# Ranked variants of a nanobody against a dioxygenase ferredoxin subunit

The target was the 3-phenylpropionate/trans-cinnamate dioxygenase ferredoxin subunit from Ekhidna.

Target sequence: MKVKLFESQAKAKEVLNDNEPRLVRAEGKEICIVRKGERIFAFQDACAHMGENLHKGKTNYLNEIVCPLHTYRFNMKTGEEAEQRCKSLKVYDIITDSEGIHLEI

Starting nanobody, numbered sequentially along the chain: QVQLQESGGGLVQPGGSLRLSCAASGYDSSYLFQNWVRQAPGEGREWVSGIFWRTRLTYYADSVKGRFTIARDNVKNTLYLLMDSLKSDDTAVYYCARSRFIIDGRILFDYWGQGTQVTVSS

Predicted structure:
Amino acid sequence: MKVKLFESQAKAKEVLNDNEPRLVRAEGKEICIVRKGERIFAFQDACAHMGENLHKGKTNYLNEIVCPLHTYRFNMKTGEEAEQRCKSLKVYDIITDSEGIHLEI
Amino acid sequence: QVQLQESGGGLVQPGGSLRLSCAASGYDSSYLFQNWVRQAPGEGREWVSGIFWRTRLTYYADSVKGRFTIARDNVKNTLYLLMDSLKSDDTAVYYCARSRFIIDGRILFDYWGQGTQVTVSS
């Protein structure tokens, strides 16, 4: 199902600071979202290693989310862990069209 | 696109009950979190309760927990707030409001109704 997150890029920038992970809750799902410029990444908030909240982590210059507990690094586009030490994160599609920016859940 | 209209407000004595209704025209599955928000005279808006459309997970402000019940009728596209054990500090204009999601424990409201007055007075 599609959830319209924002009507425009301007609204997205108003709500989301650059490179600041945020927790979105919708329909019983907890999803971490990160804005980098006009790109928005969305992935499961639970770290695939030990379940720590990824929105409490940081991003880096390689477009990875860094888990705050054990510093596991996951690519925000693919969900893959940098050294393949655990399973990938579930990644959610972000769709931009004339009506806005949407999260596919 | 979505228009919201509240009804069911009025004057009631302390300890009384009311049921508020919010009829929605238009359909948009993107508005999955449905809420009641109130505004007392001279105060800011206070979130009261919310319900997710699909899972029907419900949430309440501590000030109303145990006294108010939120419900949704998907066939009628109507949101309800059943208010029991009303107190004078429940006096407010009650709005229904829709949002798509919760972000960091905050609700971004996209659409608001016109409001319905609830007055609890002896």

All structures and outcomes below were predicted, and none rests on measurement.

## 1. Arg100Phe

The first mutant exchanged a positive charge in the binder's CDR3 for an aromatic ring. The starting design could not be placed reliably on the target, so Arg100 had no assignable contacts. Predictions suggested that Arg100Phe might render the binder less potent at binding. The mutant's placement was also uncertain, leaving the result unexplained, and the start remained the working design.

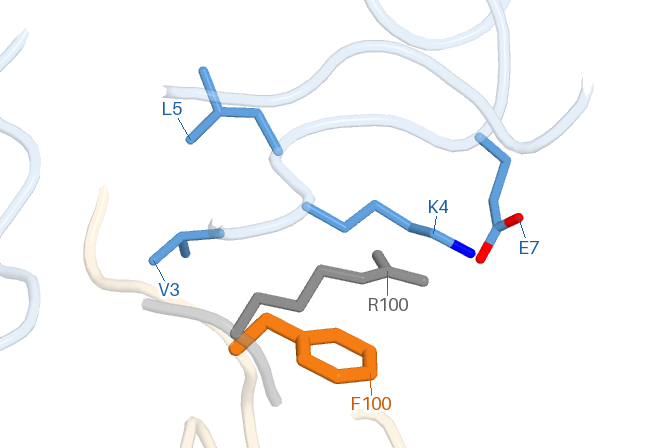
Arg100Phe near target Val3, Lys4, Leu5 and Glu7, with the old side chain gray, the new one orange and target residues blue. The close-ups each come from a single predicted structure, whose polar contacts are dashed; only those that persist from model to model count as bonds in the text.

## 2. Leu32Phe and Phe52Pro

Leu32Phe added a ring to CDR1 and Phe52Pro put proline into CDR2, both at positions with undefined contacts. Relative to the working design, the pair made the predicted interaction weaker. No dependable binding geometry emerged to show why, and neither was retained.

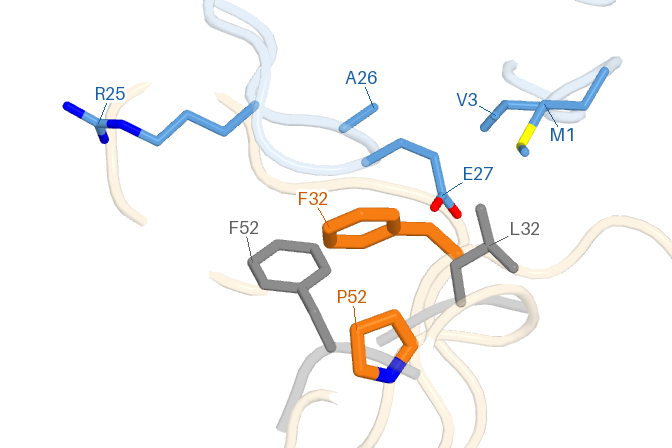
Leu32Phe and Phe52Pro near target Met1, Val3, Arg25, Ala26 and Glu27.

## 3. Ser30Thr and Phe52Leu

Ser30Thr in CDR1 was combined with Phe52Leu in CDR2, again with no known partners for the original residues. The expected effect was a looser hold on the target. The complex was still too uncertain to interpret, and both replacements were dropped.

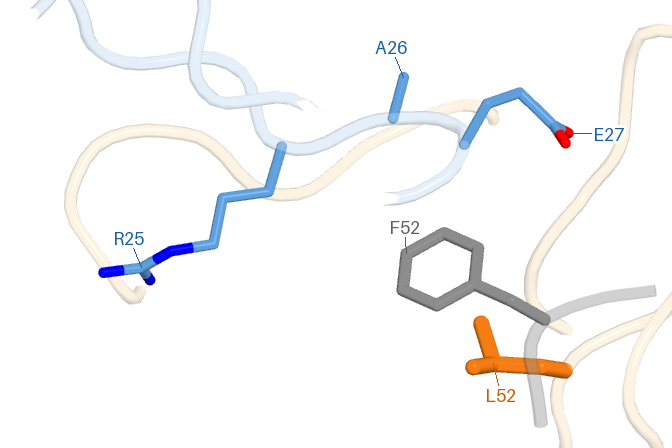
Phe52Leu beside target Arg25, Ala26 and Glu27.

## 4. Leu32Pro and Asp104Glu

Leu32Pro restricted the CDR1 backbone, while Asp104Glu lengthened an acidic side chain in CDR3. Neither original residue had assignable contacts. The mutant ranked as a large predicted improvement and became the working design.

Glu104 lay against target Leu23, and its backbone hydrogen-bonded to target Arg22 and the Leu23 backbone. Pro32 only grazed target Glu27. CDR3 may thus have gained a footing on a target strand, although this comparison could not divide the credit between the replacements.

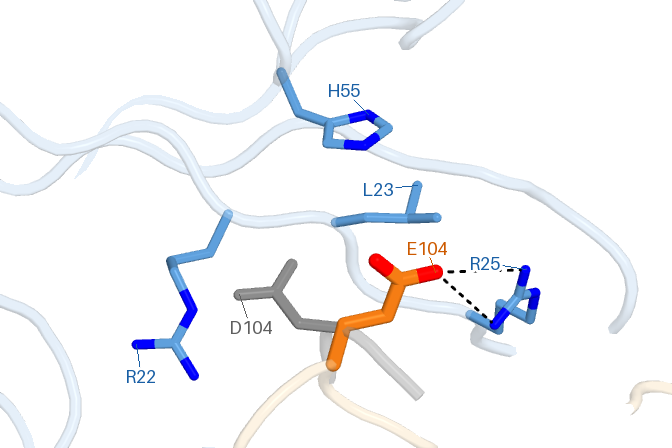
Asp104Glu with target Arg22, Leu23, Arg25 and His55.

## 5. Arg56Gly and Arg106Leu

This mutant replaced two binder arginines. Arg56 in CDR2 had no persistent partner, whereas Arg106 in CDR3 rested on target Val15 and hydrogen-bonded to the target backbone at Glu14 and Val15. The models indicated that Arg56Gly with Arg106Leu might make the binder more potent at binding, and both were carried forward.

Gly56 made no lasting contact, while Leu106 packed against target Val15 and Arg22. Binder Ile103 gained target Phe6, and binder Phe101 lost target Val3 and Val24. Removing a positive charge near target Arg22 plausibly helped, but neither replacement was tested alone.

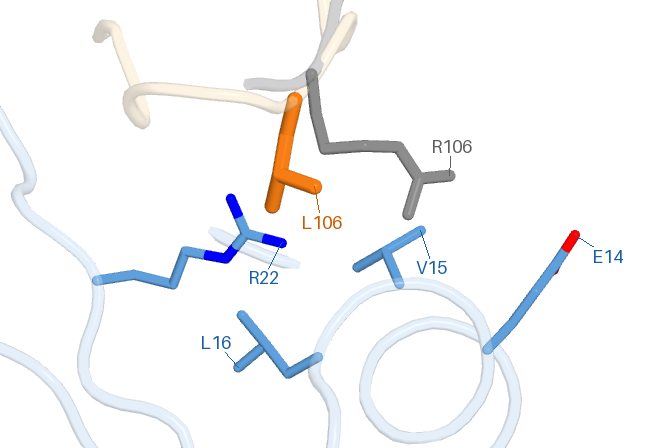
Arg106Leu among target Glu14, Val15, Leu16 and Arg22.

## 6. Phe33Tyr

Phe33Tyr added a hydroxyl to a CDR1 ring that lay against target Arg25 and Ala26. It made the modelled interaction stronger and entered the working design.

Tyr33 preserved that packing and hydrogen-bonded to the target backbone at Ala26, Glu27 and Gly28. The hydroxyl probably satisfied peptide groups left accessible where the target strand turned into a loop.

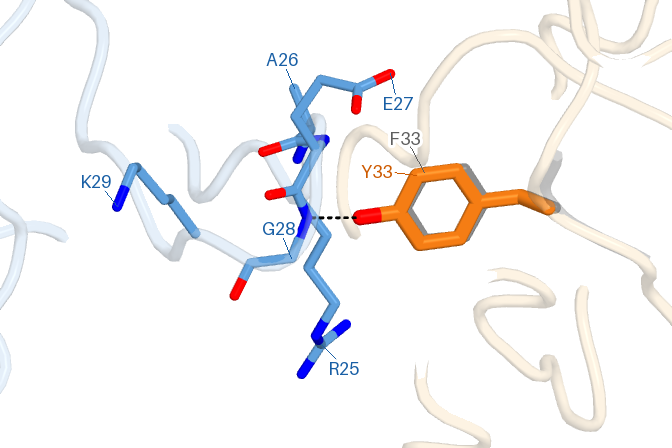
Phe33Tyr beside the target segment from Arg25 to Lys29.

## 7. Phe52Leu and Ile103Gly

Phe52Leu removed a CDR2 ring that covered target Glu27 and Gly28. Ile103Gly deleted a CDR3 side chain lodged against target Phe6, Arg22 and Val24. The predicted hold was far looser, and the mutant was set aside.

Leu52 scarcely reached target Gly28, and Gly103 only brushed target Leu23 and Val24. Binder Tyr33 lost its hydrogen bond to target Ala26, and binder Arg54 its salt bridge to target Glu27. Lost packing at either or both sites probably outweighed new contacts made by binder Phe101 and Leu106.

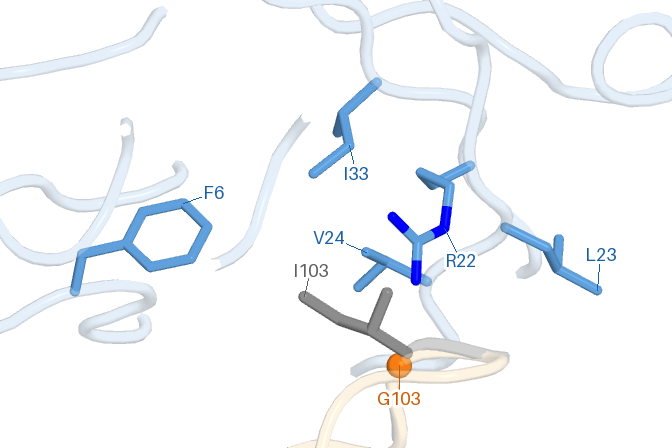
Ile103Gly with target Phe6, Arg22, Leu23, Val24 and Ile33.

## 8. Ile103Leu and Leu106Glu

Ile103Leu shifted the branch point of the side chain touching target Phe6, Arg22 and Val24, while Leu106Glu made the one touching target Val15 and Arg22 acidic. Predicted binding showed essentially no change from the working design, which was kept.

Leu103 retained only target Arg22. Glu106 kept its predecessor's partners and added a salt bridge to that arginine. A gain in charge pairing may have offset the loss in packing.

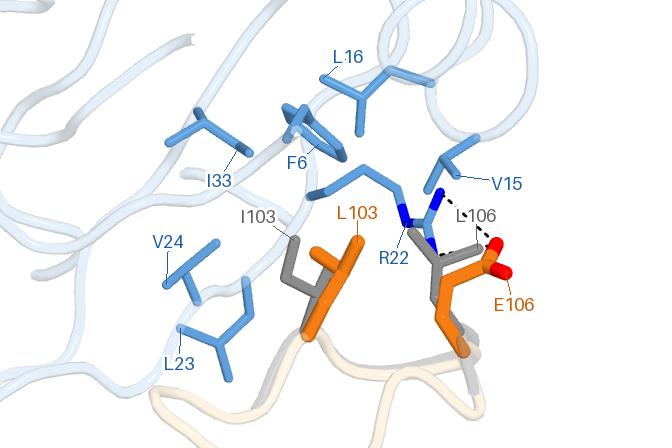
Ile103Leu and Leu106Glu near target Phe6, Val15, Arg22 and Val24.

## 9. Glu104Asp

Glu104Asp restored the shorter acid in CDR3. In the working design, Glu104 hydrogen-bonded to target His55 besides contacting target Arg22 and Leu23. The replacement was predicted to leave the binder less potent at binding and was not adopted.

Asp104 maintained the backbone hydrogen bonds and packing but lost the bond to target His55. Since the charge was unchanged, glutamate's advantage most likely lay in its reach.

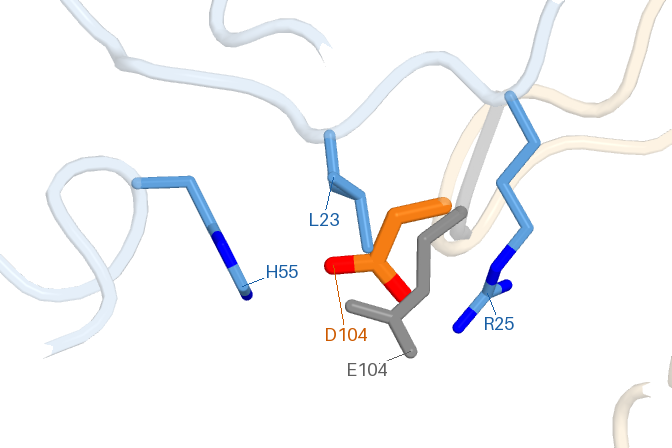
Glu104Asp with target Leu23, Arg25 and His55.

## 10. Phe101Tyr

Phe101Tyr added a hydroxyl to the CDR3 ring seated against target Leu5 and Ala26. The computed interaction was neither appreciably stronger nor weaker, so phenylalanine stayed.

Tyr101 kept both partners, reached target Val24 and hydrogen-bonded to the backbone of target Leu5. The new bond may merely have repaid the cost of stripping water from the polar groups.

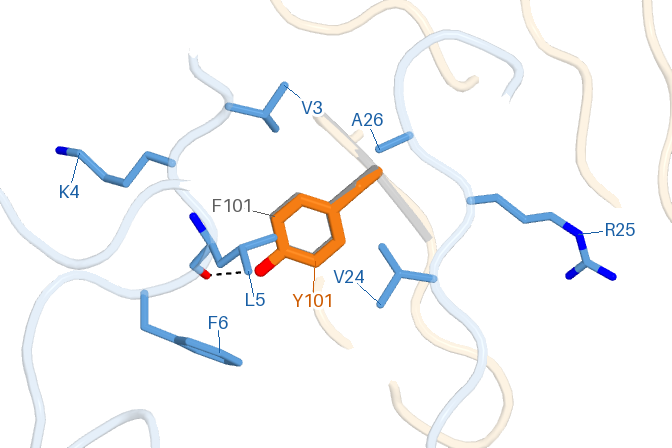
Phe101Tyr near target Leu5, Val24 and Ala26.

## 11. Phe101Tyr and Ile103Leu

Here Phe101Tyr, at the contact with target Leu5 and Ala26, accompanied Ile103Leu, at the contact with target Phe6, Arg22 and Val24. The modelled effect was a looser hold, and neither was kept.

Tyr101 made the same contacts as it had alone, plus target Val3, but Leu103 again touched only target Arg22. Binder Glu104 lost target His55, and binder Leu106 lost target Arg22. Because Phe101Tyr alone was neutral, poorer packing by Leu103 was the likely cause in this background.

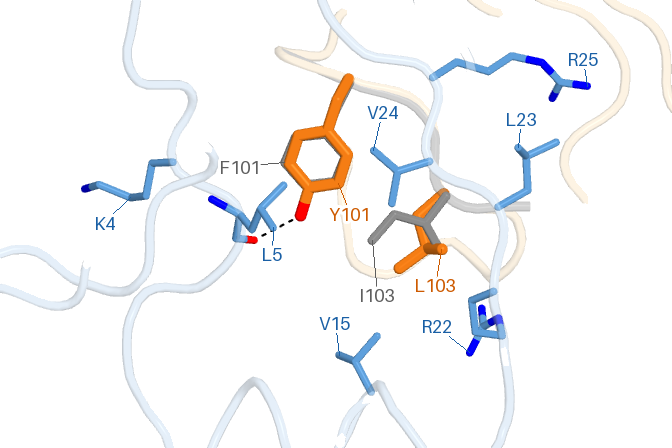
Phe101Tyr and Ile103Leu with target Leu5, Val15, Arg22 and Val24.

## 12. Tyr59Glu and Arg100Asp

Tyr59Glu replaced a CDR2 ring resting on target Arg25, and Arg100Asp reversed the charge of a CDR3 residue hydrogen-bonded to the backbone of target Lys4. The mutant ranked as a large predicted regression and was discarded.

Glu59 formed a salt bridge with target Arg25, but Asp100 made only glancing contacts, without the Lys4 bond. Binder Ile103 also lost target Val24, and binder Glu104 lost target His55. The salt bridge apparently could not compensate, although neither replacement could be blamed individually.

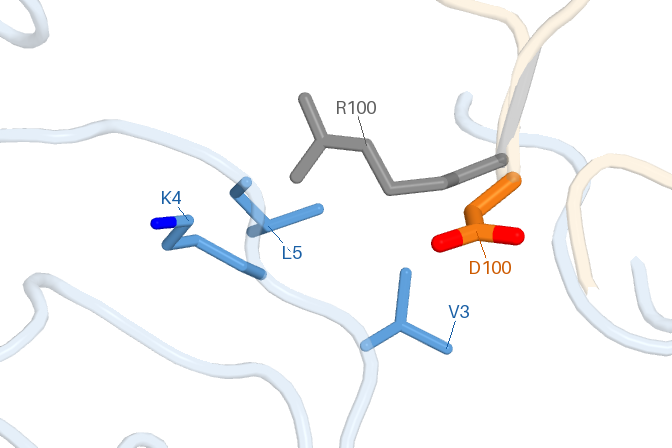
Arg100Asp beside target Val3, Lys4 and Leu5.

## 13. Phe101Ala and Glu104Arg

Phe101Ala removed the ring contacting target Leu5 and Ala26, and Glu104Arg reversed the charge of the residue engaging target Arg22, Leu23 and His55. Predictions suggested a binder far less potent at binding, and the working design stood.

Ala101 touched only target Ala26, while Arg104 kept only its backbone hydrogen bond to target Arg22. Binder Arg100 lost target Lys4, and binder Ile103 lost target Arg22. Together the replacements seemed to loosen much of CDR3.

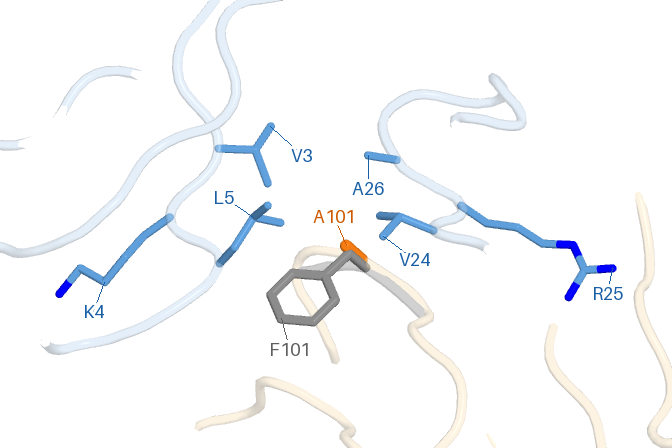
Phe101Ala near target Lys4, Leu5, Val24 and Ala26.

## 14. Arg100Met and Phe101Trp

Arg100Met removed the group bonded to the backbone of target Lys4, while Phe101Trp enlarged the ring against target Leu5 and Ala26. The pair weakened the predicted interaction and was not retained.

Met100 hardly met target Lys4, but Trp101 bonded to that residue's backbone and preserved the ring's packing. With so much maintained, the contacts did not clearly explain the decline.

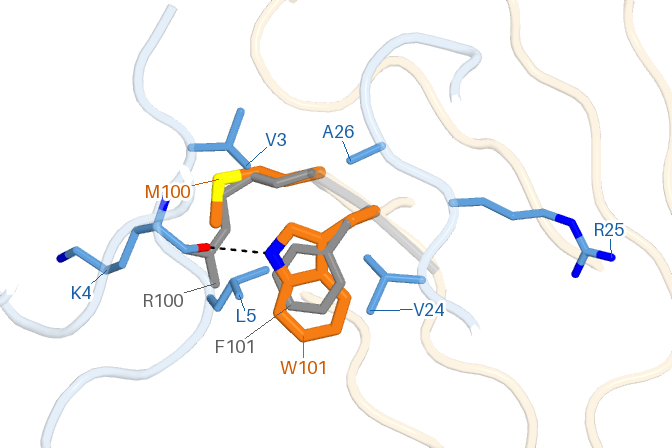
Arg100Met and Phe101Trp with target Lys4, Leu5 and Ala26.

## 15. Tyr33His and Ile102Leu

Tyr33His shortened the CDR1 residue that lay on target Arg25 and Ala26 and bonded to the target backbone from Ala26 to Gly28. Ile102Leu altered a CDR3 residue paired backbone to backbone with target Arg25. The expected hold was looser, and both were rejected.

Leu102 kept the pairing and added packing against target Arg25. His33 touched that arginine and bonded to its backbone, but lost tyrosine's other partners. Histidine's shorter reach was a plausible cause, though Leu102 may have contributed.

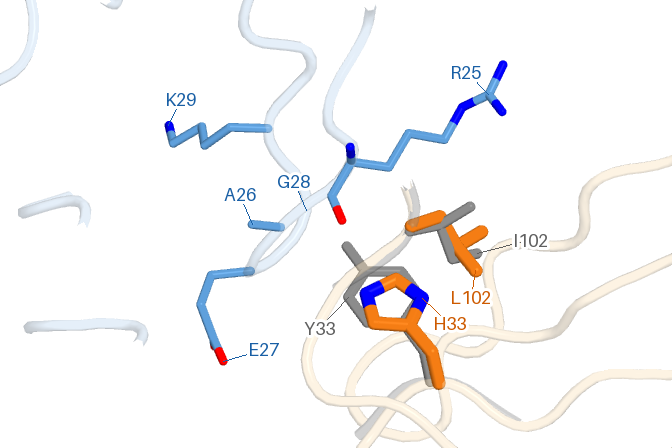
Tyr33His and Ile102Leu along target Arg25 to Lys29.

## 16. Ile103Met

Ile103Met substituted a longer, unbranched side chain at the CDR3 contact with target Phe6, Arg22 and Val24. It registered as a predicted regression from the working design and was not kept.

Met103 retained target Arg22 and Val24 but exchanged Phe6 for Leu16. Neighbouring binder Glu104 lost its backbone pairing and packing with target Leu23, along with its bond to target His55. Accommodating methionine may have displaced this part of the loop.

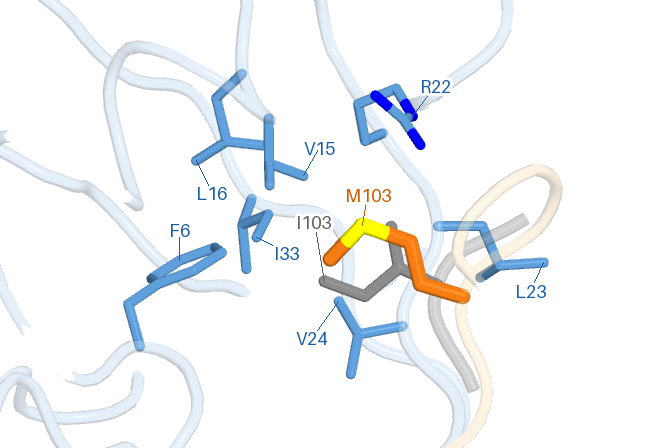
Ile103Met among target Phe6, Leu16, Arg22, Leu23 and Val24.

## The preferred design and its interface

The best design overall was mutant 6, which carried Leu32Pro, Phe33Tyr, Arg56Gly, Asp104Glu and Arg106Leu. Its interface was modelled with confidence, and its predicted binding was far better than that of the start.

Final sequence: QVQLQESGGGLVQPGGSLRLSCAASGYDSSYPYQNWVRQAPGEGREWVSGIFWRTGLTYYADSVKGRFTIARDNVKNTLYLLMDSLKSDDTAVYYCARSRFIIEGLILFDYWGQGTQVTVSS

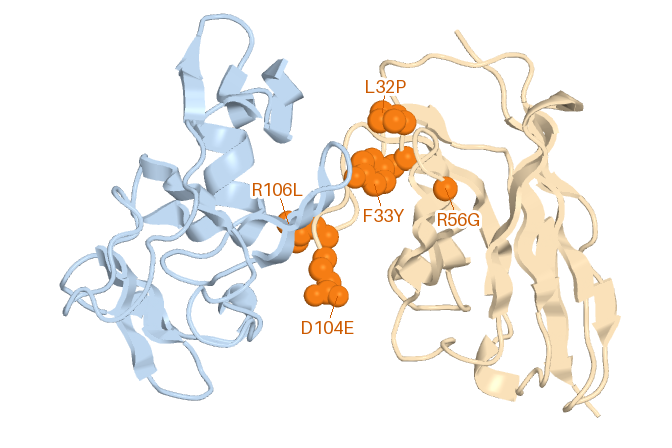
The final complex, with the target pale blue, the binder pale orange and side chains differing from the start as orange spheres.

The predictions favored a CDR3 lying along the target strand from Arg22 to Arg25, paired through the backbones of binder residues 102 and 104. Within this loop they favored isoleucine at 103 against target Phe6 and Val24, and glutamate at 104 to reach target His55. Binder position 101 accepted phenylalanine or tyrosine over target Leu5 and Ala26. In CDR1, tyrosine at 33 was preferred, apparently for combining packing with hydrogen bonds to the target backbone from Ala26 to Gly28.

Paired replacements gave less direct support for binder Arg100, for rings at binder positions 52 and 59, and for leucine, or possibly glutamate, at 106 beside target Arg22. Binder Arg54 formed a salt bridge with target Glu27 but was never varied.

The predictions argued against shortening binder Glu104 or reshaping Ile103. The largest losses came from pairs of replacements that stripped away hydrophobic side chains or reversed CDR3 charges. Extra contacts were no assurance of better predicted binding, particularly when existing ones were lost in exchange.